# Fitting a nanobody to a hydrolase

A tryptophan, with its broad double ring, sits in a loop of the target hydrolase among glycines, alanines and other aromatic residues. What should a nanobody offer such a surface? Every structure and outcome here is a computed view of the interface, with nothing measured at the bench.

Target: MNKKTAVIGTLLSATGLVISIPTSAEAATSTQQKAYNFAYAQYQQGDKYAWGATGFRYYDCSGLVWRSFEQAGKNWKRYNAHDQRRYQTNDITASQRKVGDLIFFKRKGSSTYTHVGIYAGSGYMINAVNGNTYKGVRKGKVVDGYWNKYYNADYRRVK

Starting nanobody: QVQLVESGGGVVQPGRSLRLSCAASGSISSINTMGWYRQAPGKQRELVASIIIRRGITNYADSVKGRFTISRDNSKNTMYLQMNSLKPEDTAVYYCYALAIYGGPNSGGTIEMYWGQGTQVTVSS

Co-folded model of the target and the binder:
Amino acid sequence: MNKKTAVIGTLLSATGLVISIPTSAEAATSTQQKAYNFAYAQYQQGDKYAWGATGFRYYDCSGLVWRSFEQAGKNWKRYNAHDQRRYQTNDITASQRKVGDLIFFKRKGSSTYTHVGIYAGSGYMINAVNGNTYKGVRKGKVVDGYWNKYYNADYRRVK
Amino acid sequence: QVQLVESGGGVVQPGRSLRLSCAASGSISSINTMGWYRQAPGKQRELVASIIIRRGITNYADSVKGRFTISRDNSKNTMYLQMNSLKPEDTAVYYCYALAIYGGPNSGGTIEMYWGQGTQVTVSS
């Protein structure tokens, strides 16, 4: 039996011994892991930024998220970041975040979310950015200077 | 609203060519991106080719690079997919799509995705 990061199931044997079998509980996070793996591959191949784009080598911030989950098997509507957050995600706390959860950003003092990334673990994210210093599909720290300094972050889980 | 109508599908032998057409009407000026998906029986749909209208950037799935060419005729509001050196693996229903953005080019615009009815391409001996 190959080990998985899934919830352990229990199976009774003929000797009455309880045998733990990995379940697919982490398959509930498997869609998130597949979406993350896709986004990470776009980062590795140096994909670029284009407003409105959803692939192949060009993405905007919400387009990368949309296609990453589409590649993981999700059928969902293509929204900008603000509407993606409000219509397609559930609120979570920062401590509940897992790889493949989303991080939405609004500038401090704004009510509008204008950016989104995919949480990569260890305080990192994958996102498509159109900045002077960081352009294209990048892996960067969520709390690294720029985002923490100018934006409020909101952690969300895809429905 | 954007309406998309595909045409040009058919049955052909391996190694032959087909050209698909996708005529767009309605809110044409709102279209940001157009392209082609395909879906073979029992498989997930897959993105085949795209064109980012504003920048003229074309992109292709690895499986079709060098064989397929996406293009647009602005005077007819028609997108084409030239499919050369067709293989049995290319057999699928081909869907034209358009991504439109309403309310301006900035992050506040409403995004809508539109699909054609599909056209069957069958590559078999």

Numbering is sequential along each chain, with no antibody scheme applied. At the start, the binder's CDR3 loop meets that tryptophan, target Trp51, along with target Trp66 and Lys77 through Asn80. CDR2 and the framework cover target Phe56, Tyr58 and their surroundings. Each design modifies the incumbent, the best binder so far.

## 1. Binder positions 55 and 113

What happens with two new aromatic rings, p.Arg55Phe and p.Met113Phe? The design is predicted to bind far worse, so the starting nanobody stays. In it, binder Arg55 hydrogen-bonds to the backbone of target Tyr49, and binder Met113 rests against target Trp66. The variant cannot be placed reliably, leaving the responsible replacement unknown.

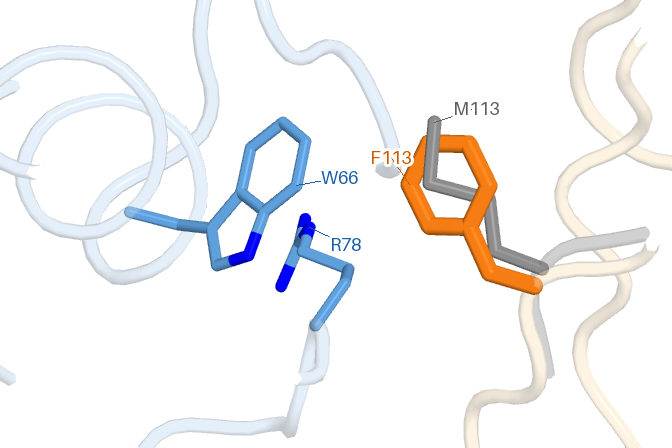
The replacement p.Met113Phe, with the old side chain gray, the new one orange, and target Trp66 and Arg78 blue. The close-ups each come from a single predicted structure, whose polar contacts are dashed; the text goes by what most predictions agree on, which may be fewer bonds.

## 2. Binder positions 55 and 101

How does p.Arg55Ile fare alongside p.Ile101Gly? By the model, binding is less likely, and neither is kept. Isoleucine cannot reproduce the arginine's hydrogen bond to target Tyr49, while glycine removes the side chain lying against target Trp51. Either loss might matter, but no dependable arrangement emerges to inspect.

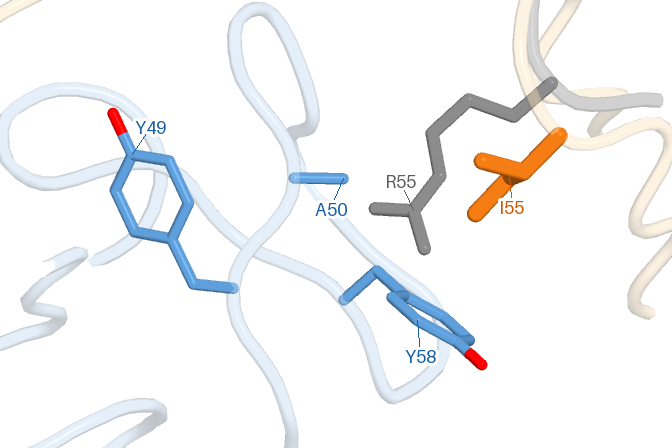
The replacement p.Arg55Ile beside target Tyr49, Ala50 and Tyr58.

## 3. Binder positions 108 and 111

What about two amides in CDR3, p.Gly108Asn and p.Ile111Gln? Predicted binding falls sharply, and the incumbent stands. Binder Gly108 only grazes target Asn80, whereas binder Ile111 lies across target Arg78, Tyr79 and Asn80. A polar side chain may suit that packing role poorly, though the new contacts are too uncertain to say.

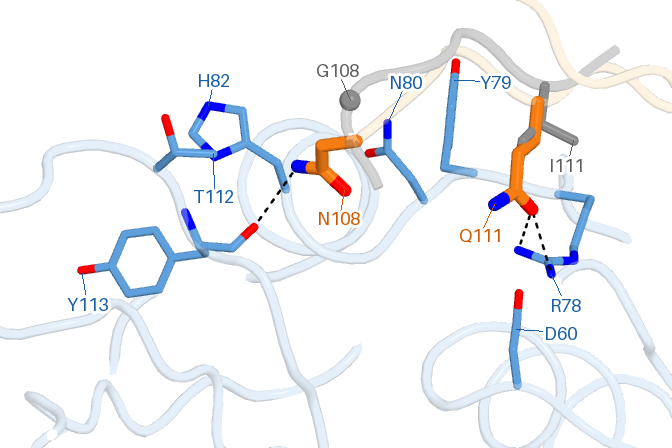
The replacements p.Ile111Gln and p.Gly108Asn near target Arg78, Tyr79 and Asn80.

## 4. Binder positions 101 and 111

And if both replacements stay nonpolar, as in p.Ile101Leu and p.Ile111Ala? This design is expected to bind far worse and is dropped. Leucine reshapes the side chain facing target Trp51, and alanine removes most of the one covering target Arg78 through Asn80. Lost packing is a plausible cause, without a trustworthy complex to confirm it.

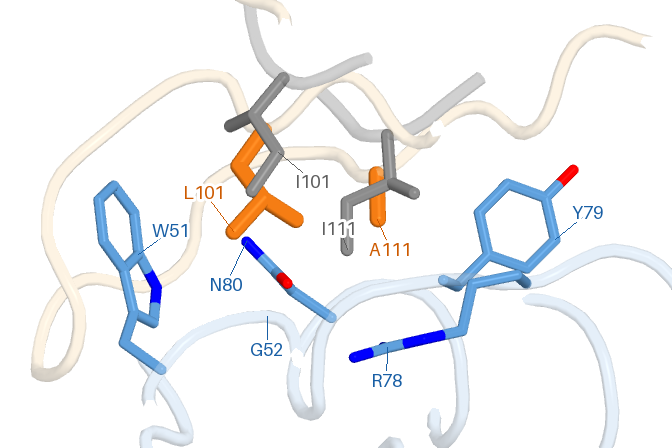
The replacements p.Ile111Ala and p.Ile101Leu with target Trp51, Arg78, Tyr79 and Asn80.

## 5. Binder positions 50 and 111

Where do p.Ser50Val and p.Ile111Phe lead? The design is predicted to bind far better and becomes the incumbent. Binder Val50 gives up serine's hydrogen bond to the backbone of target Gly55 and only brushes target Gly55 and Phe56. Binder Phe111 keeps isoleucine's partners while also reaching target Trp51.

Elsewhere, binder Asn59 gains a hydrogen bond to the backbone of target Phe56, and binder Leu99 shifts from target Arg78 to Gly52. Added nonpolar surface may suit this aromatic site, but neither replacement can claim the gain alone.

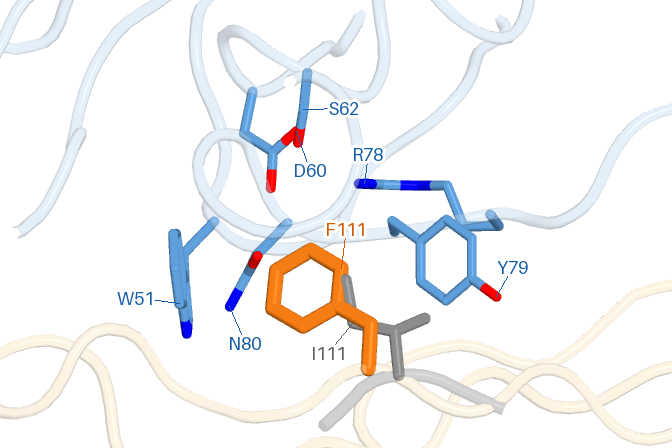
The replacement p.Ile111Phe among target Trp51, Arg78, Tyr79 and Asn80.

## 6. Binder positions 99 and 111

What if p.Leu99Ile accompanies a reversal, p.Phe111Ile? Modelled binding improves, and both are carried forward. Binder Ile99 keeps the contact with target Gly52 and adds target Thr54, while binder Val50 settles against target Gly55. The restored Ile111 covers target Arg78 and Asn80, giving up Trp51 and Tyr79.

Hydrogen bonds from binder Asn32 and Asn59 to the target backbone also disappear. Closer packing along the target loop may outweigh these losses, and the phenylalanine appears dispensable.

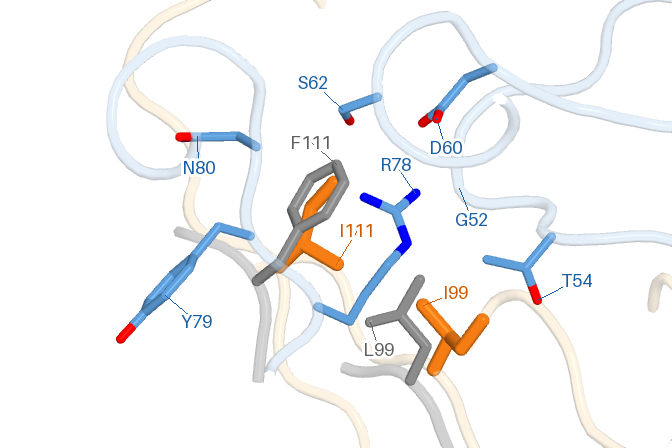
The replacements p.Phe111Ile and p.Leu99Ile with target Gly52, Thr54, Arg78 and Asn80.

## 7. Binder positions 55 and 106

How does the interface take p.Arg55Leu with p.Asn106Asp? The prediction hardly moves, so the incumbent remains. Binder Leu55 trades the hydrogen bond to target Tyr49 for a faint touch on target Ala50, which binder Ile52 now contacts too. Binder Asp106 merely skims target Thr114. The arginine's bond seems unnecessary in this setting.

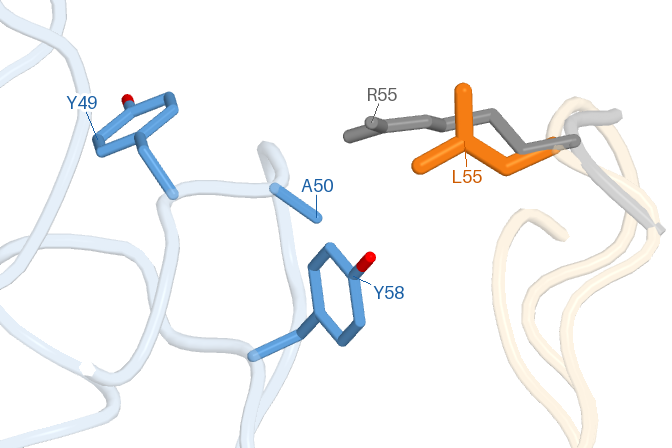
The replacement p.Arg55Leu near target Tyr49, Ala50 and Tyr58.

## 8. Binder positions 50 and 106

What comes of p.Val50Asn and p.Asn106Val? The model finds binding far less likely, and the pair is discarded. Binder Asn50 hydrogen-bonds to the backbone of target Gly55, as the original serine does, in place of valine's packing. Binder Val106 makes only glancing contact with target Thr114. Position 50 may prefer a nonpolar group, since burying a polar one costs its bonds to water, although no design isolates this effect.

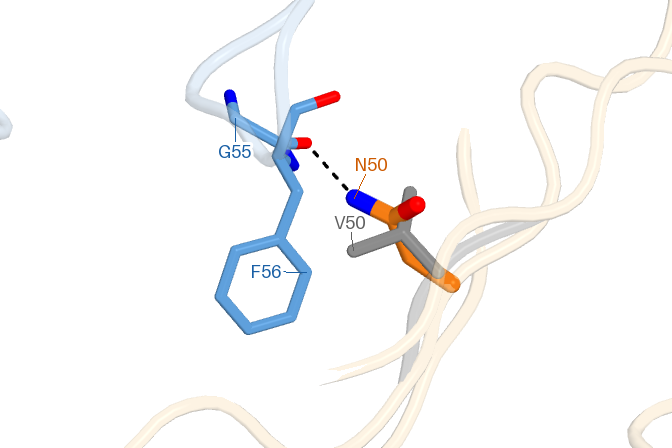
The replacement p.Val50Asn beside target Gly55 and Phe56.

## 9. Binder positions 97 and 101

Which way do p.Tyr97Met and p.Ile101Leu tip things? Predicted binding stays about level, and neither is adopted. Binder Leu101 holds target Trp51 and adds Gly52, while binder Met97 loses tyrosine's light touch on target Thr54 and Gly55. Binder Tyr37 also releases target Glu70, and binder Val50 loosens from target Gly55. Gains and losses may cancel.

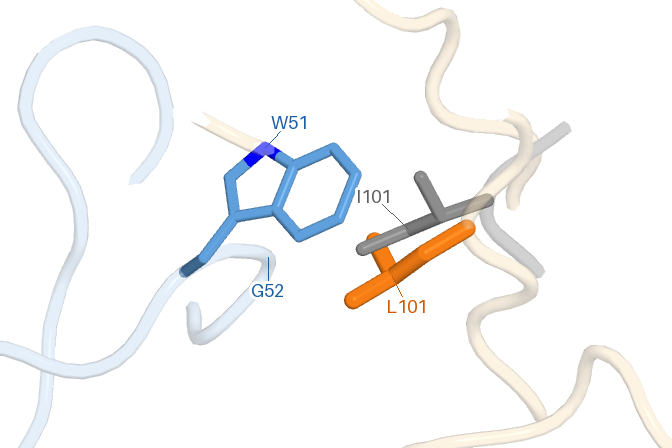
The replacement p.Ile101Leu with target Trp51 and Gly52.

## 10. Binder positions 32 and 101

What should we expect from p.Asn32Leu with p.Ile101Gly? This design is more likely to bind, by the model, and takes over as incumbent. In CDR1, binder Leu32 presses against target Trp51, which asparagine only grazes, while binder Gly101 nearly lets go of it. Binder Ile111 also reaches that tryptophan, binder Thr33 meets target Ala53, and binder Val50 moves from target Gly55 to Phe56.

Leucine may be taking over the job of covering the ring. That could explain why the same glycine fares differently in design 2, though other positions differ too.

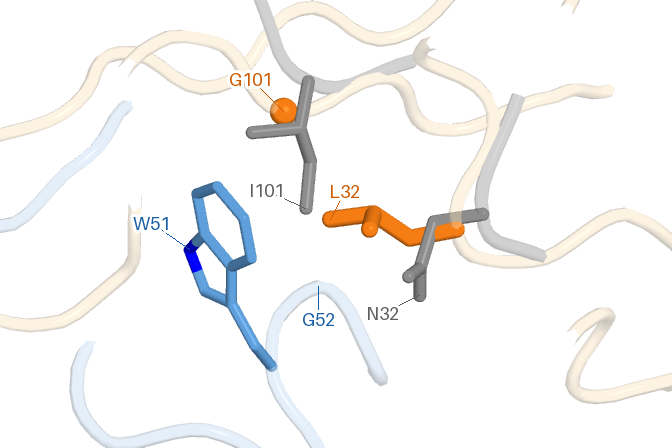
The replacements p.Asn32Leu and p.Ile101Gly around target Trp51 and Gly52.

## 11. Binder positions 55 and 105

How about p.Arg55Lys and p.Pro105Ser? Expected binding is much the same, leaving the incumbent in place. Binder Lys55 leans on target Tyr58 instead of bonding to target Tyr49, and binder Ser105 contacts target Trp51 as proline does. Both positions still find a partner, which may explain the tolerance.

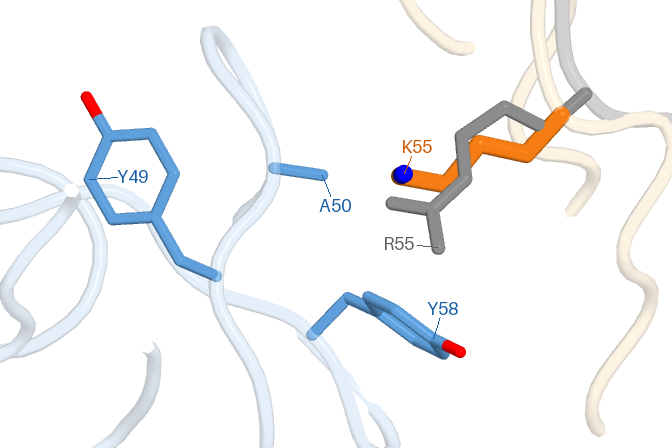
The replacement p.Arg55Lys alongside target Tyr49, Ala50 and Tyr58.

## 12. Binder positions 104 and 110

What do a ring and a charge, p.Gly104Tyr and p.Thr110Glu, bring? They leave predicted binding essentially unchanged and are not retained. Before and after, both positions only skim target Trp51, with binder position 110 also brushing target Asn80. Binder Gln44 gains a hydrogen bond to the backbone of target Glu70, without evident benefit. The replaced positions appear peripheral.

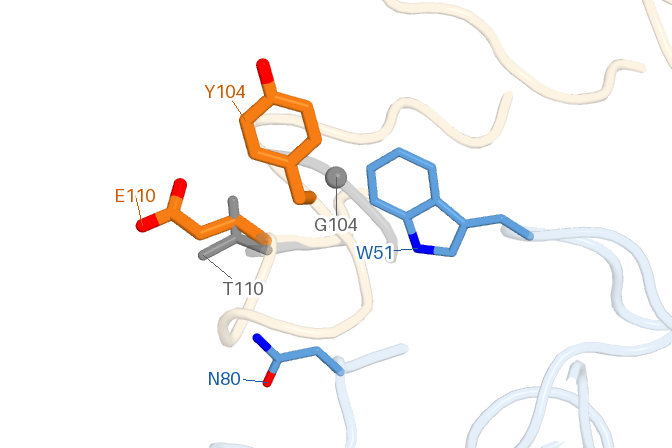
The replacements p.Thr110Glu and p.Gly104Tyr near target Trp51 and Asn80.

## 13. Binder positions 59 and 110

What follows from p.Asn59Trp and p.Thr110Ser? The design is predicted to bind worse and is set aside. Binder Trp59 keeps target Phe56 but loses target Arg57, and binder Ser110 slips away from target Trp51. Farther off, binder Tyr37 exchanges target Glu70 for a hydrogen bond to Arg67, and binder Thr33 leaves target Ala53. The bulky ring may be shifting how the nanobody sits.

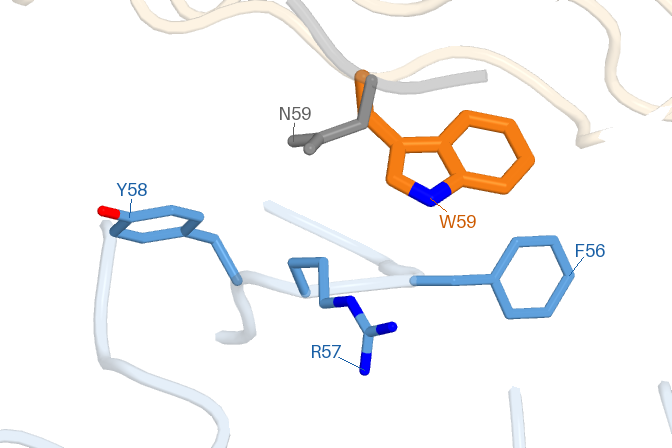
The replacement p.Asn59Trp beside target Phe56, Arg57 and Tyr58.

## 14. Binder positions 99 and 102

How do p.Ile99Tyr and p.Tyr102Gln compare with the incumbent? Computed binding is far worse, so both are rejected. Binder Tyr99 lies against target Arg78 instead of Gly52 and Thr54, while binder position 102 still just brushes target Trp51.

The salt bridge from binder Arg45 to target Glu70 goes, as does packing by binder Thr33 on target Ala53 and binder Ile111 on target Trp51. New hydrogen bonds from binder Thr33 and Asn59 to the target backbone do not compensate. Tyrosine is probably too large for isoleucine's place.

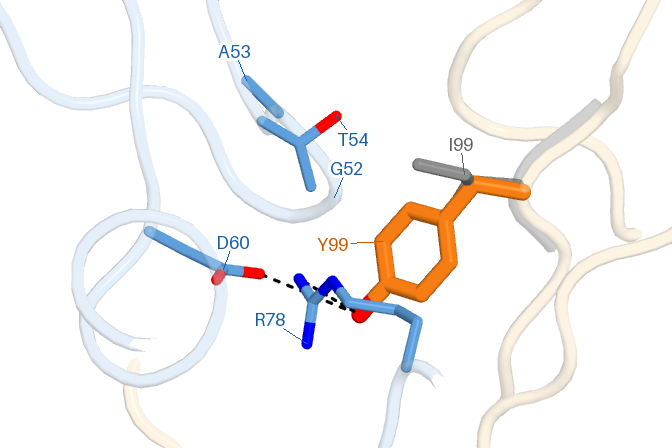
The replacement p.Ile99Tyr with target Gly52, Ala53, Thr54 and Arg78.

## 15. Binder positions 55 and 104

What if p.Arg55Val is paired with p.Gly104Tyr? Binding is about equally likely, by the model, and the incumbent holds. Binder Val55 loses the hydrogen bond to target Tyr49 and finds no lasting partner. Binder Tyr104, like glycine, scarcely reaches target Trp51. Neither position seems to bear much load here.

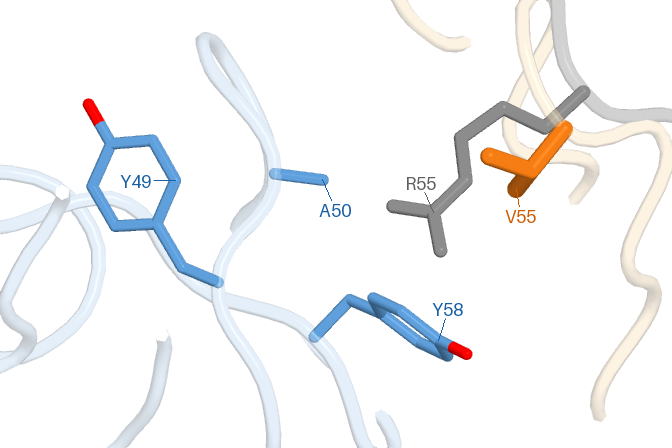
The replacement p.Arg55Val next to target Tyr49, Ala50 and Tyr58.

## 16. Binder positions 33 and 104

What is the effect of p.Thr33Glu with p.Gly104Leu? Predicted binding weakens, and neither goes forward. Binder Glu33 swaps packing against target Ala53 for hydrogen bonds to the backbone and side chain of target Thr54. Binder Leu104 remains marginal at target Trp51, and binder Gln44 bonds to the backbone of target Glu70. Stripping water from the new carboxylate may cost more than these bonds repay.

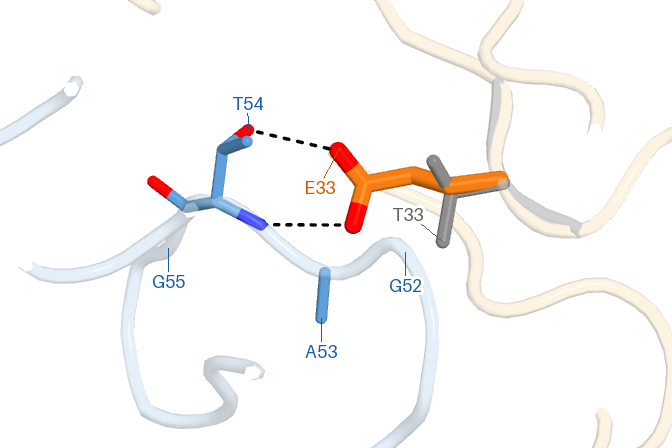
The replacement p.Thr33Glu along target Gly52, Ala53, Thr54 and Gly55.

## 17. Binder positions 97 and 99

How does the nanobody fare with p.Tyr97Arg and p.Ile99Trp? It is predicted to bind far worse, and the incumbent is kept. There, binder Tyr97 lightly touches target Thr54, while binder Ile99 fits against target Gly52 and Thr54. Crowding by tryptophan would echo design 14, but the added charge could also matter, and the variant's placement is unresolved.

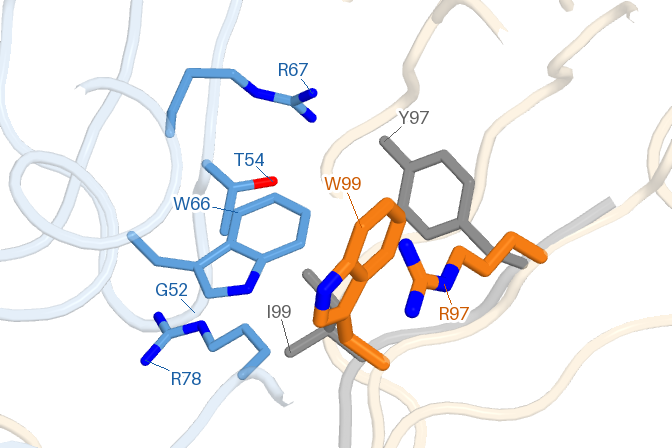
The replacements p.Ile99Trp and p.Tyr97Arg among target Gly52, Thr54, Trp66, Arg67 and Arg78.

## The overall best

Design 10 comes out on top and is predicted to bind far better than the start, with a confidently modelled interface. It carries p.Asn32Leu, p.Ser50Val, p.Leu99Ile and p.Ile101Gly.

Final nanobody: QVQLVESGGGVVQPGRSLRLSCAASGSISSILTMGWYRQAPGKQRELVAVIIIRRGITNYADSVKGRFTISRDNSKNTMYLQMNSLKPEDTAVYYCYAIAGYGGPNSGGTIEMYWGQGTQVTVSS

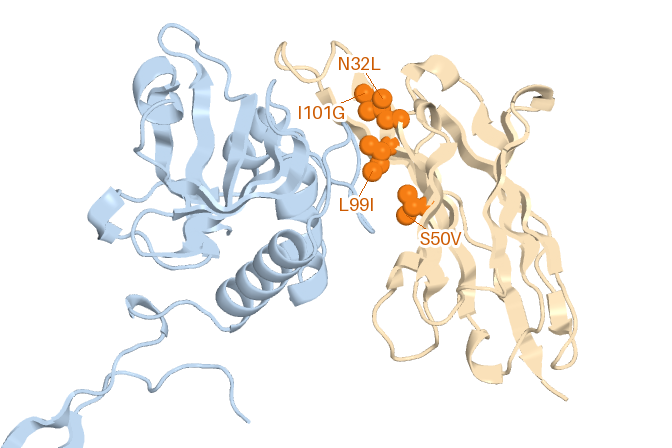
The final complex, with the target pale blue, the binder pale orange, and side chains that differ from the start as orange spheres.

## What does this target want?

The predictions favor moderately sized nonpolar side chains along the target loop: binder Leu32 on target Trp51, binder Val50 on target Phe56, and binder Ile99 on target Gly52 and Thr54. At binder position 111, they favor isoleucine or phenylalanine across target Arg78 through Asn80. With Leu32 present, binder position 101 can be glycine.

Around this core, the favored design keeps binder Tyr37 and Arg45 as polar partners for target Glu70. Binder Leu47 covers target Phe56, binder Ile52 and Ile57 meet target Tyr58, and binder Met113 rests on target Trp66. Binder positions 55 and 104 tolerate variety in the later designs.

Because replacements come in pairs, the cautions remain inferences. The predictions disfavor large rings at binder positions 59 and 99, a polar residue at 50, glutamate at 33, and alanine or glutamine at 111. On this surface, they generally favor keeping close packing over trading it for another hydrogen bond.